# Editing a nanobody against a DUF2087 domain-containing protein

The target was the DUF2087 domain-containing protein from *Lachnotalea glycerini*.

Target sequence: MIQNYLDKDNKIFILPKKKNKRMQVYEYLIDKFEQDRIYTEKEVNIIINDNHSFNDLCLIRRELVDYKLFSRLDNGTCYKRT

Starting nanobody, numbered sequentially along the chain: QVQLQESGGGLVQAGGSLRLSCAASGTVSSIYIMGWYRQAPGKERELVAGINTRDSLLYADSVKSRFTISRDNAKNTVYLQMNSLKPEDTAVYYCAAFKGPRLEPDYWGQGTQVTVSS

Co-folded model of the target and the binder:
């Protein structure tokens, strides 16, 4: 259960050490984004910032792409759910 | 390098309270999360509570509503207020510090014994 990694406001407090658990946490986060919608980086940042509490936006955004939950579109300024 | 020094442990009767302190020194600007772990005899070390640089809090289910973690940034000190103590809270309590957002402590204190008598 990923609830062990969320604070009382259901924001990600800490990332699991194990990759399979960390993937589950990121799947929880990607569900905050609409399927088939294109997001600007600023829009992505707002949603990530609203859903985590350790202030490492760039790490989370990079890992969402690396784990293939987001795709970066032309010029790298836009994102969509994979 | 970060050094962590716990204090405030001791012997207390069931139902009583203790307040633990953990003073951090050294390169404290590198700390993402400070937290408390405990290890009872014959058991694995378990996370009890954590606080991050934005004052968000995490608690183990076994201590929710009884324990409160807090921070005094001027003193680089984290506190664990432990109320309504039970014999099963008896353990060595360790302060821990994390340099990153993964559940993987980078620094440990020496530990302080908490003993709760029935």
């Amino acid at each position: 259960m990923i609830q062990n990694y969320l604070d009382k406001d259901n924001k990600i407090f800490i990332l699991p050490k194990k990759k399979n658990k960390r993937m589950q946490v990121y799947e929880y986060l990607i569900d905050k984004f609409e399927q088939d919608r294109i997001y600007t980086e600023k829009e992505v940042n707002i949603i990530i910032n609203d859903n985590h509490s350790f202030n490492d936006l760039c790490l989370i955004r990079r890992e969402l792409v690396d784990y293939k939950l987001f795709s970066r579109l032309d010029n790298g300024t836009c994102y969509k759910r994979t | 390098q970060v050094q962590l020094q716990e204090s405030g442990g001791g012997l207390v009767q069931a139902g009583g309270s203790l307040r633990l302190s953990c003073a951090a020194s050294g390169t404290v600007s590198s700390i993402y999360i400070m937290g408390w772990y405990r290890q009872a005899p014959g058991k694995e070390r378990e996370l009890v509570a954590g606080i991050n640089t934005r004052d968000s809090l995490l608690y183990a289910d076994s201590v929710k509503s009884r324990f409160t973690i807090s921070r005094d940034n001027a003193k680089n000190t984290v506190y664990l207020q432990m109320n309504s103590l039970k014999p099963e809270d008896t353990a060595v309590y360790y302060c821990a510090a994390f340099k990153g957002p993964r559940l993987e402590p980078d620094y440990w204190g020496q530990g302080t014994q908490v003993t709760v008598s029935s």

All structures and binding outcomes here were predicted by computation, and none was measured.

## Asparagine in place of Tyr32, aspartate in place of Glu104

With these two edits, the binder was predicted to outperform the starting design, and both were carried forward. In CDR1, Tyr32 had rested against target Phe54, whereas Asn32 had no steady partner. In CDR3, the shorter Asp104 kept glutamate's packing and salt bridge with target Lys17. The contacts did not explain the gain, and neither edit could be credited alone.

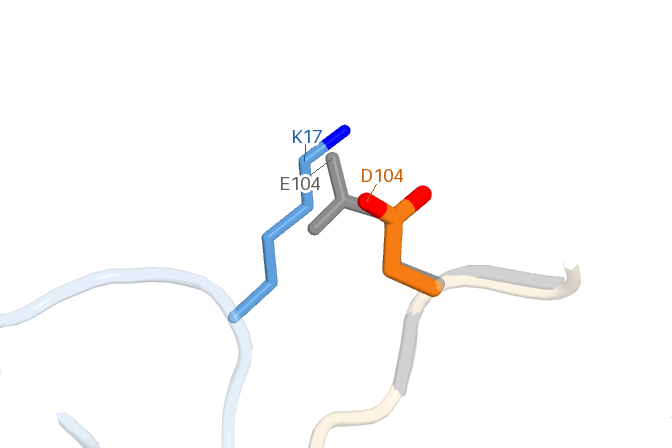
Aspartate (orange) in place of Glu104 (gray), beside target Lys17 (blue). Dashes in these pictures mark polar contacts in a single prediction; a bond that most other predictions lack is treated as absent in the text.

## Asparagine in place of Leu58

The predicted effect of this CDR2 edit on affinity was detrimental. Leu58 had packed against target Phe13. Asparagine still touched that ring and added hydrogen bonds to the backbone of target Asn4 and Leu6. Those bonds probably did not repay the cost of stripping water from an amide and giving up a hydrophobic partner for the ring.

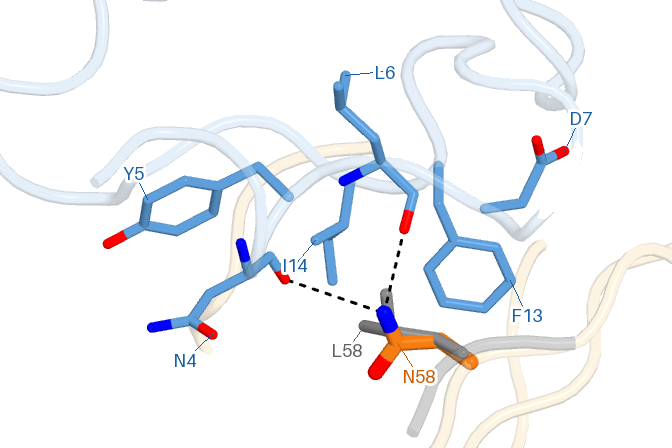
Asparagine in place of Leu58, with target Asn4, Leu6 and Phe13.

## Proline in place of Asn52, asparagine in place of Arg54

In terms of predicted binding, this pair was a large step backward from the best design so far. Asn52 had contacted target Phe13 and hydrogen-bonded to both the backbone and side chain of target Ser53, while Arg54 only grazed target residues 52 to 55. The variant could not be placed reliably. Proline lacks asparagine's amide and may also have distorted CDR2.

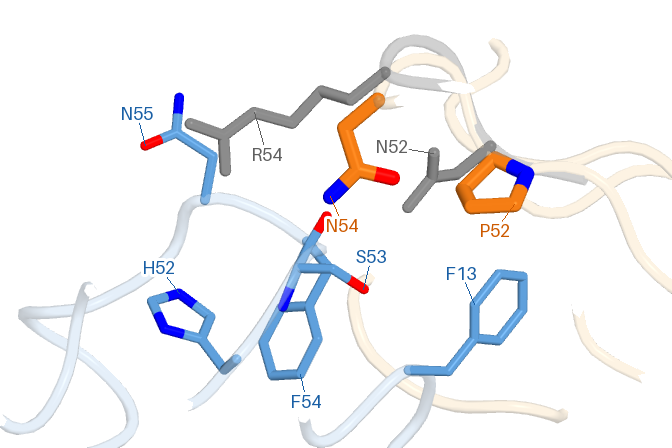
Proline in place of Asn52 and asparagine in place of Arg54, overlaid on the earlier pose near target Phe13, Ser53 and Asn55.

## Isoleucine in place of Ser56, aspartate in place of Arg102

With the best design so far as the baseline, these edits sharply lowered predicted affinity. Ser56 had touched target Phe13, and Arg102 had lain against target Arg22 while forming a salt bridge with target Glu63. No convincing binding mode remained. Aspartate may have repelled Glu63, or isoleucine may have crowded Phe13.

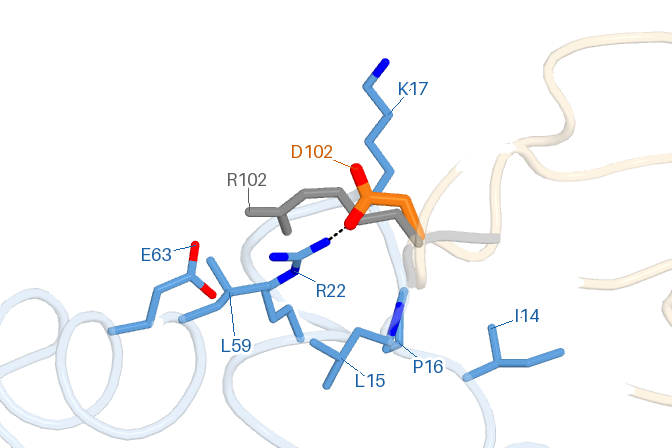
Aspartate in place of Arg102, with target Leu15, Arg22 and Glu63.

## Leucine in place of Ile33, tyrosine in place of Phe98

The modelled interaction between the target and this variant suffered badly. Ile33 had packed against target Phe13 and Ile14, and Phe98 against the same Ile14. The new complex was too uncertain to read. Although both edits were conservative, a shifted branch point or an added hydroxyl could have spoiled a close hydrophobic fit.

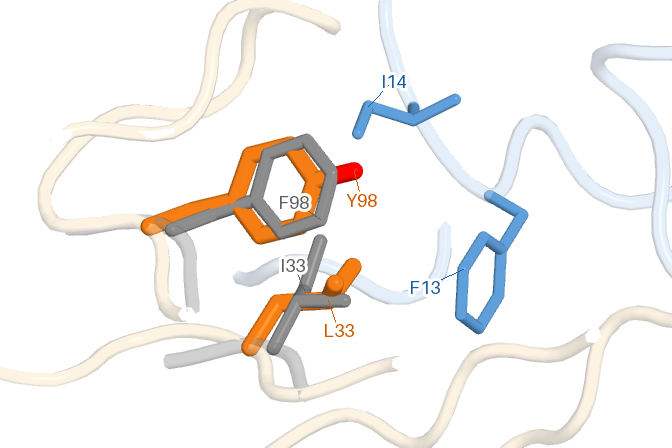
Leucine in place of Ile33 and tyrosine in place of Phe98, with target Phe13 and Ile14.

## Tyrosines in place of Asn52 and Arg54

The binder with both tyrosines was predicted to underperform the best design so far by a wide margin, and it had no dependable pose. The edits removed the amide that had bonded to target Ser53 and introduced bulky rings into CDR2. Losing Asn52 was a plausible cause, but as in the proline variant, Arg54 changed alongside it.

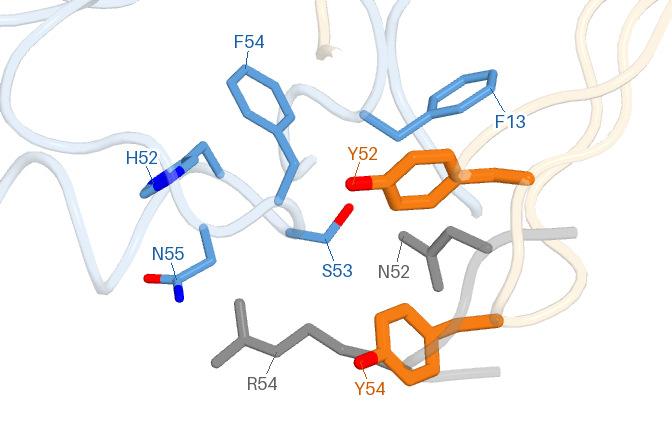
Tyrosines in place of Asn52 and Arg54, with target Phe13, Ser53 and Phe54.

## Isoleucine in place of Leu103

The expected effect of this single edit on affinity was strongly detrimental. Leu103 had packed against target Ile14 and shared a backbone hydrogen bond with target Leu15. With isoleucine, the binder's placement became uncertain. The two side chains are isomers, so shape was the likely problem: branching right next to the main chain may have obstructed the backbone pairing.

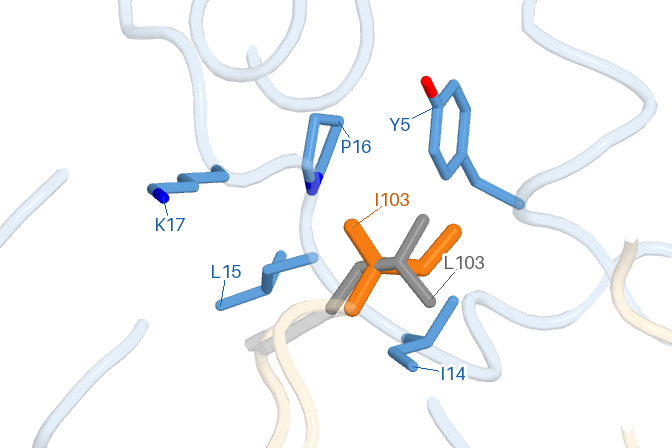
Isoleucine in place of Leu103, with target Tyr5, Ile14 and Leu15.

## Isoleucine in place of Pro101, phenylalanine in place of Leu103

For computed binding, these edits were a major setback relative to the best design so far. Both original residues had made backbone hydrogen bonds with target Leu15, with Pro101 nestled against target Leu15 and Phe54, and Leu103 against target Ile14. No trustworthy complex emerged. Larger side chains may have held CDR3 too far from the target's backbone.

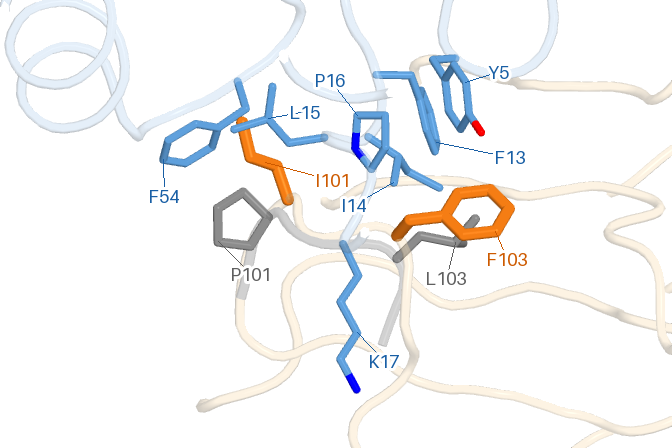
Isoleucine in place of Pro101 and phenylalanine in place of Leu103, with target Ile14, Leu15 and Phe54.

## Glutamine in place of Ile33

Against the best design so far, glutamine here lowered predicted affinity. Ile33 had touched both Phe13 and Ile14 of the target. Gln33 kept the Ile14 contact but traded packing against Phe13 for a hydrogen bond to its backbone. As at binder position 58, a polar bond seemed a poor substitute for hydrophobic contact around this ring.

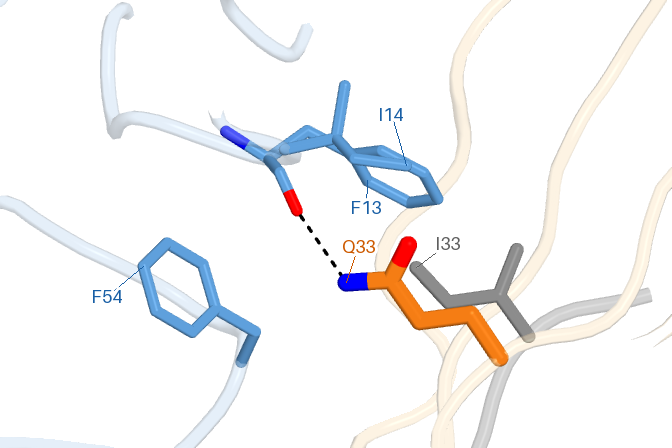
Glutamine in place of Ile33, with target Phe13, Ile14 and Phe54.

## Tryptophans in place of Pro101 and Leu103

The predicted interaction with the target suffered greatly in the double tryptophan variant. Proline and leucine had paired with the backbone of target Leu15, but no reliable contacts could be assigned to their replacements. Indole rings were probably too large for a stretch where the main chains approached so closely.

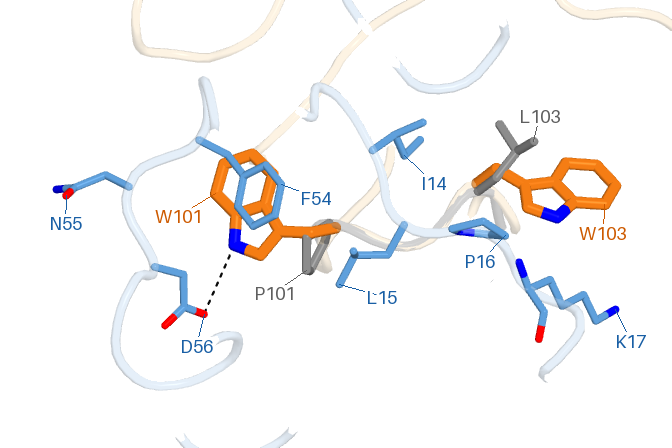
Tryptophans in place of Pro101 and Leu103, with target Ile14, Leu15 and Phe54.

## Leucine in place of Phe98, phenylalanine in place of Leu103

With these residues swapped, the binder was computed to fall far short of the best design so far. Both had packed against target Ile14, and the variant found no well-defined position on the target. The overall composition was unchanged, which suggested that the placement of ring and branched chain mattered more than total hydrophobicity.

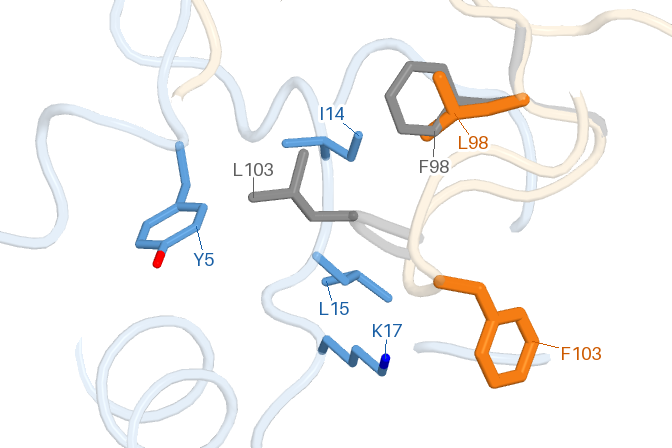
Leucine in place of Phe98 and phenylalanine in place of Leu103, overlaid on the earlier pose near target Tyr5, Ile14 and Leu15.

## Threonine in place of Leu57, alanine in place of Leu103

The modelled effect of this pair on affinity was detrimental. Binder position 57 only brushed target Asp7, Lys8 and Phe13, before and after. Ala103 kept the contact with target Ile14 and the backbone bond to target Leu15, and binder Leu58 gained a contact with target Tyr5. Alanine presumably covered less of Ile14, though threonine could have shared the blame.

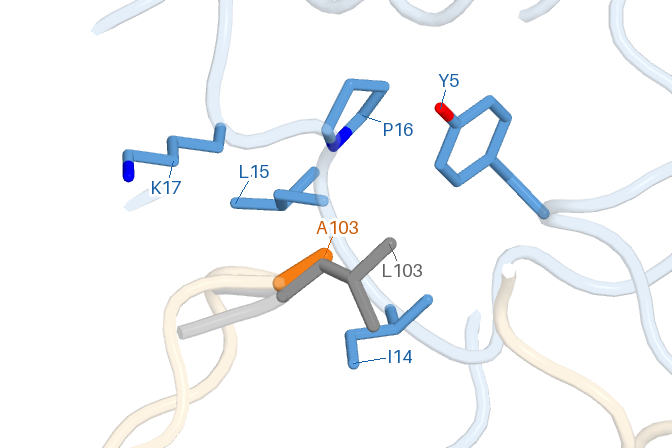
Alanine in place of Leu103, with target Tyr5, Ile14 and Leu15.

## Leucine in place of Pro101

In terms of expected binding, this edit was a step backward from the best design so far. Leucine preserved the backbone bond to target Leu15 and the contact with target Phe54, but its side chain met target Asp56 instead of Leu15. Proline's compact ring probably fitted this hydrophobic spot better and may also have stiffened the loop.

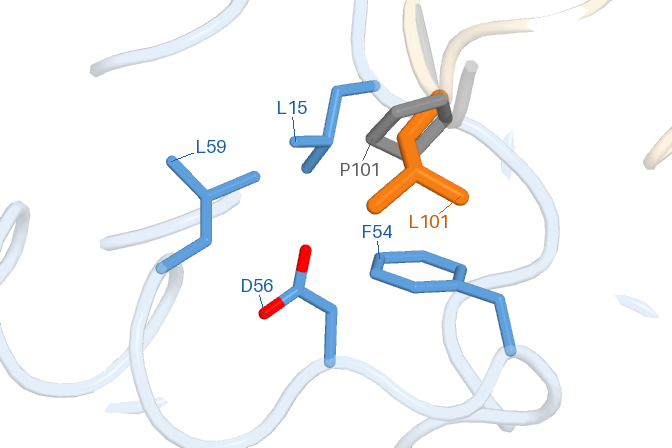
Leucine in place of Pro101, with target Leu15, Phe54, Asp56 and Leu59.

## Aspartate in place of Arg102, lysine in place of Asp104

Relative to the best design so far, these charge reversals lowered computed affinity drastically. Arg102 had formed a salt bridge with target Glu63, and Asp104 with target Lys17. The variant gave no credible pose. In the old arrangement each new side chain would have faced a like charge, making repulsion a reasonable explanation.

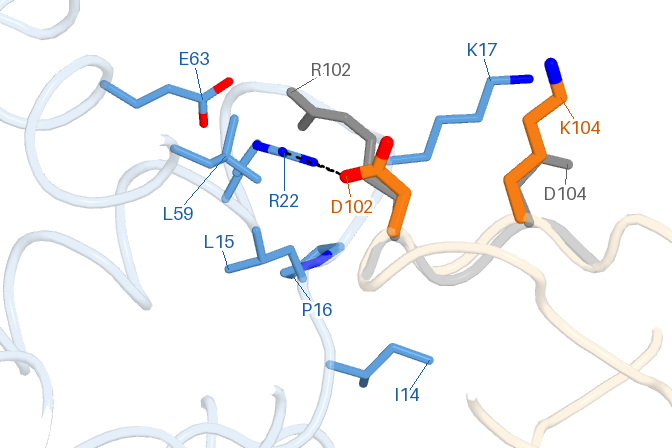
Aspartate in place of Arg102 and lysine in place of Asp104, with target Lys17, Arg22 and Glu63.

## Tyrosine in place of Arg102

The predicted interaction benefited from this edit, and the variant became the best design so far. Arginine's salt bridge with target Glu63 had come with a positive charge close to target Arg22. Tyrosine still lay against Arg22, added packing with target Leu15 and hydrogen-bonded to Glu63. A neutral ring likely suited this mixed-charge patch because it repelled neither neighbour.

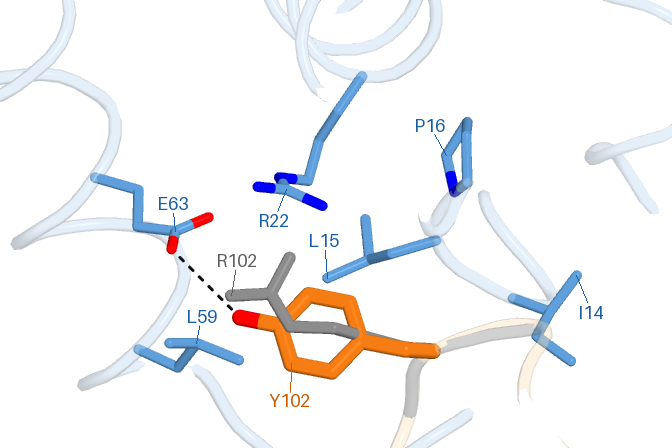
Tyrosine in place of Arg102, with target Leu15, Arg22 and Glu63.

## Glutamine in place of Asn32, isoleucine in place of Leu57

This variant was predicted to outperform the best design so far, and both edits were kept. Gln32 lightly touched target Phe54, where Asn32 had made no steady contact. Ile57, like leucine, only skimmed target Asp7, Lys8 and Phe13. Binder Leu58 gained packing against target Tyr5, which may have helped, although that contact had also appeared in the unsuccessful Thr57 and Ala103 variant. Neither edit was tested alone.

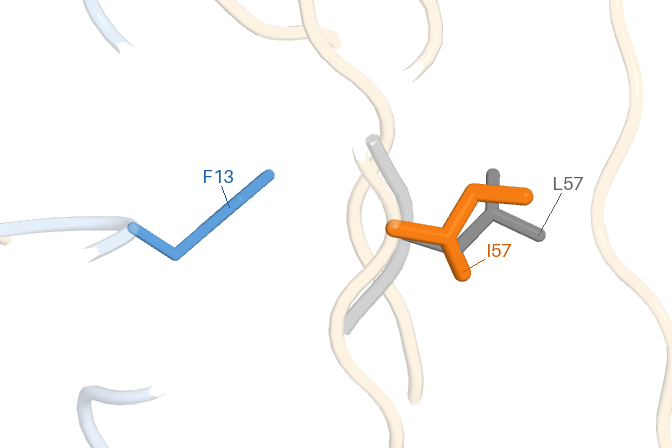
Isoleucine in place of Leu57, with target Phe13.

## Serine in place of Thr53

No real effect on affinity was predicted for this edit, and it was not carried forward. Neither threonine nor serine at this CDR2 position held a lasting contact with the target, so the lost methyl group probably contributed little.

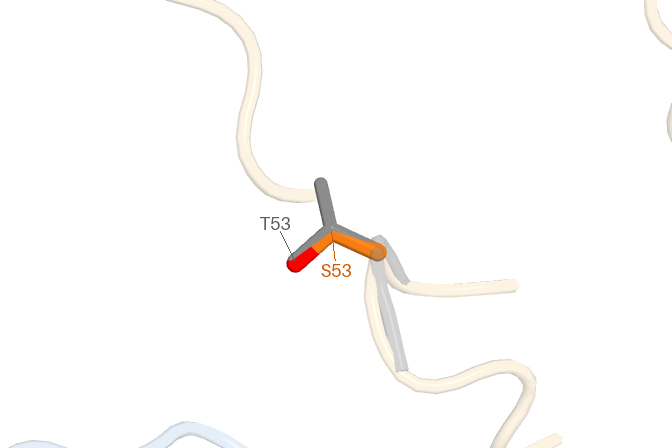
Serine in place of Thr53, with no target residue near enough to draw.

## The final design and what the predictions favored

The best design overall carried glutamine in place of Tyr32, isoleucine in place of Leu57, tyrosine in place of Arg102 and aspartate in place of Glu104. Its predicted binding was far better than the starting nanobody's, with moderate confidence in the modelled interface.

Final sequence: QVQLQESGGGLVQAGGSLRLSCAASGTVSSIQIMGWYRQAPGKERELVAGINTRDSILYADSVKSRFTISRDNAKNTVYLQMNSLKPEDTAVYYCAAFKGPYLDPDYWGQGTQVTVSS

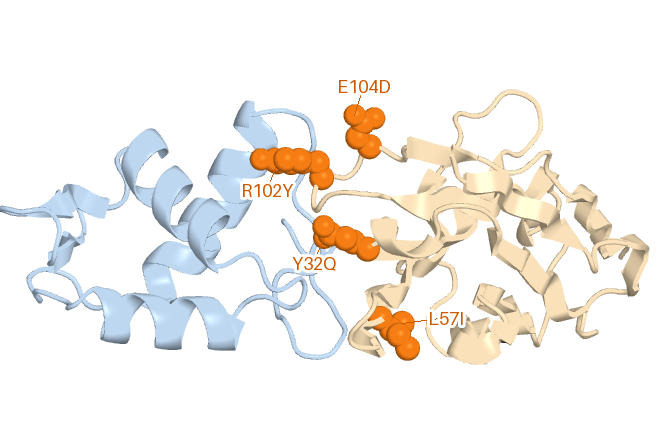
The final complex, with the target in pale blue, the binder in pale orange and the side chains that differ from the start as orange spheres.

The predictions favored closely fitted hydrophobic cover for target Phe13 and Ile14, supplied by binder Ile33, Leu58, Phe98 and Leu103, with Leu58 also reaching target Tyr5. Beside Phe13, the best design retained the small polar binder residues Ser56 and Asn52, the latter bonding to the backbone of target Ser53, though neither was edited alone.

In CDR3, the predictions favored compact Pro101 and leucine at 103, both paired with the backbone of target Leu15, and an acidic residue at 104 facing target Lys17. Position 102 did best as a neutral aromatic against target Leu15 and Arg22. Its hydrogen bond to target Glu63 did not persist in the final model.

The edits to avoid, by these predictions, were amides at binder positions 33 and 58, even when they added hydrogen bonds, larger side chains at 101, and changes of shape at 103. Combinations that reversed charge at 102 or 104, or replaced Asn52 or Phe98, also fared poorly. The peripheral positions 32, 53 and 57 left more room for change.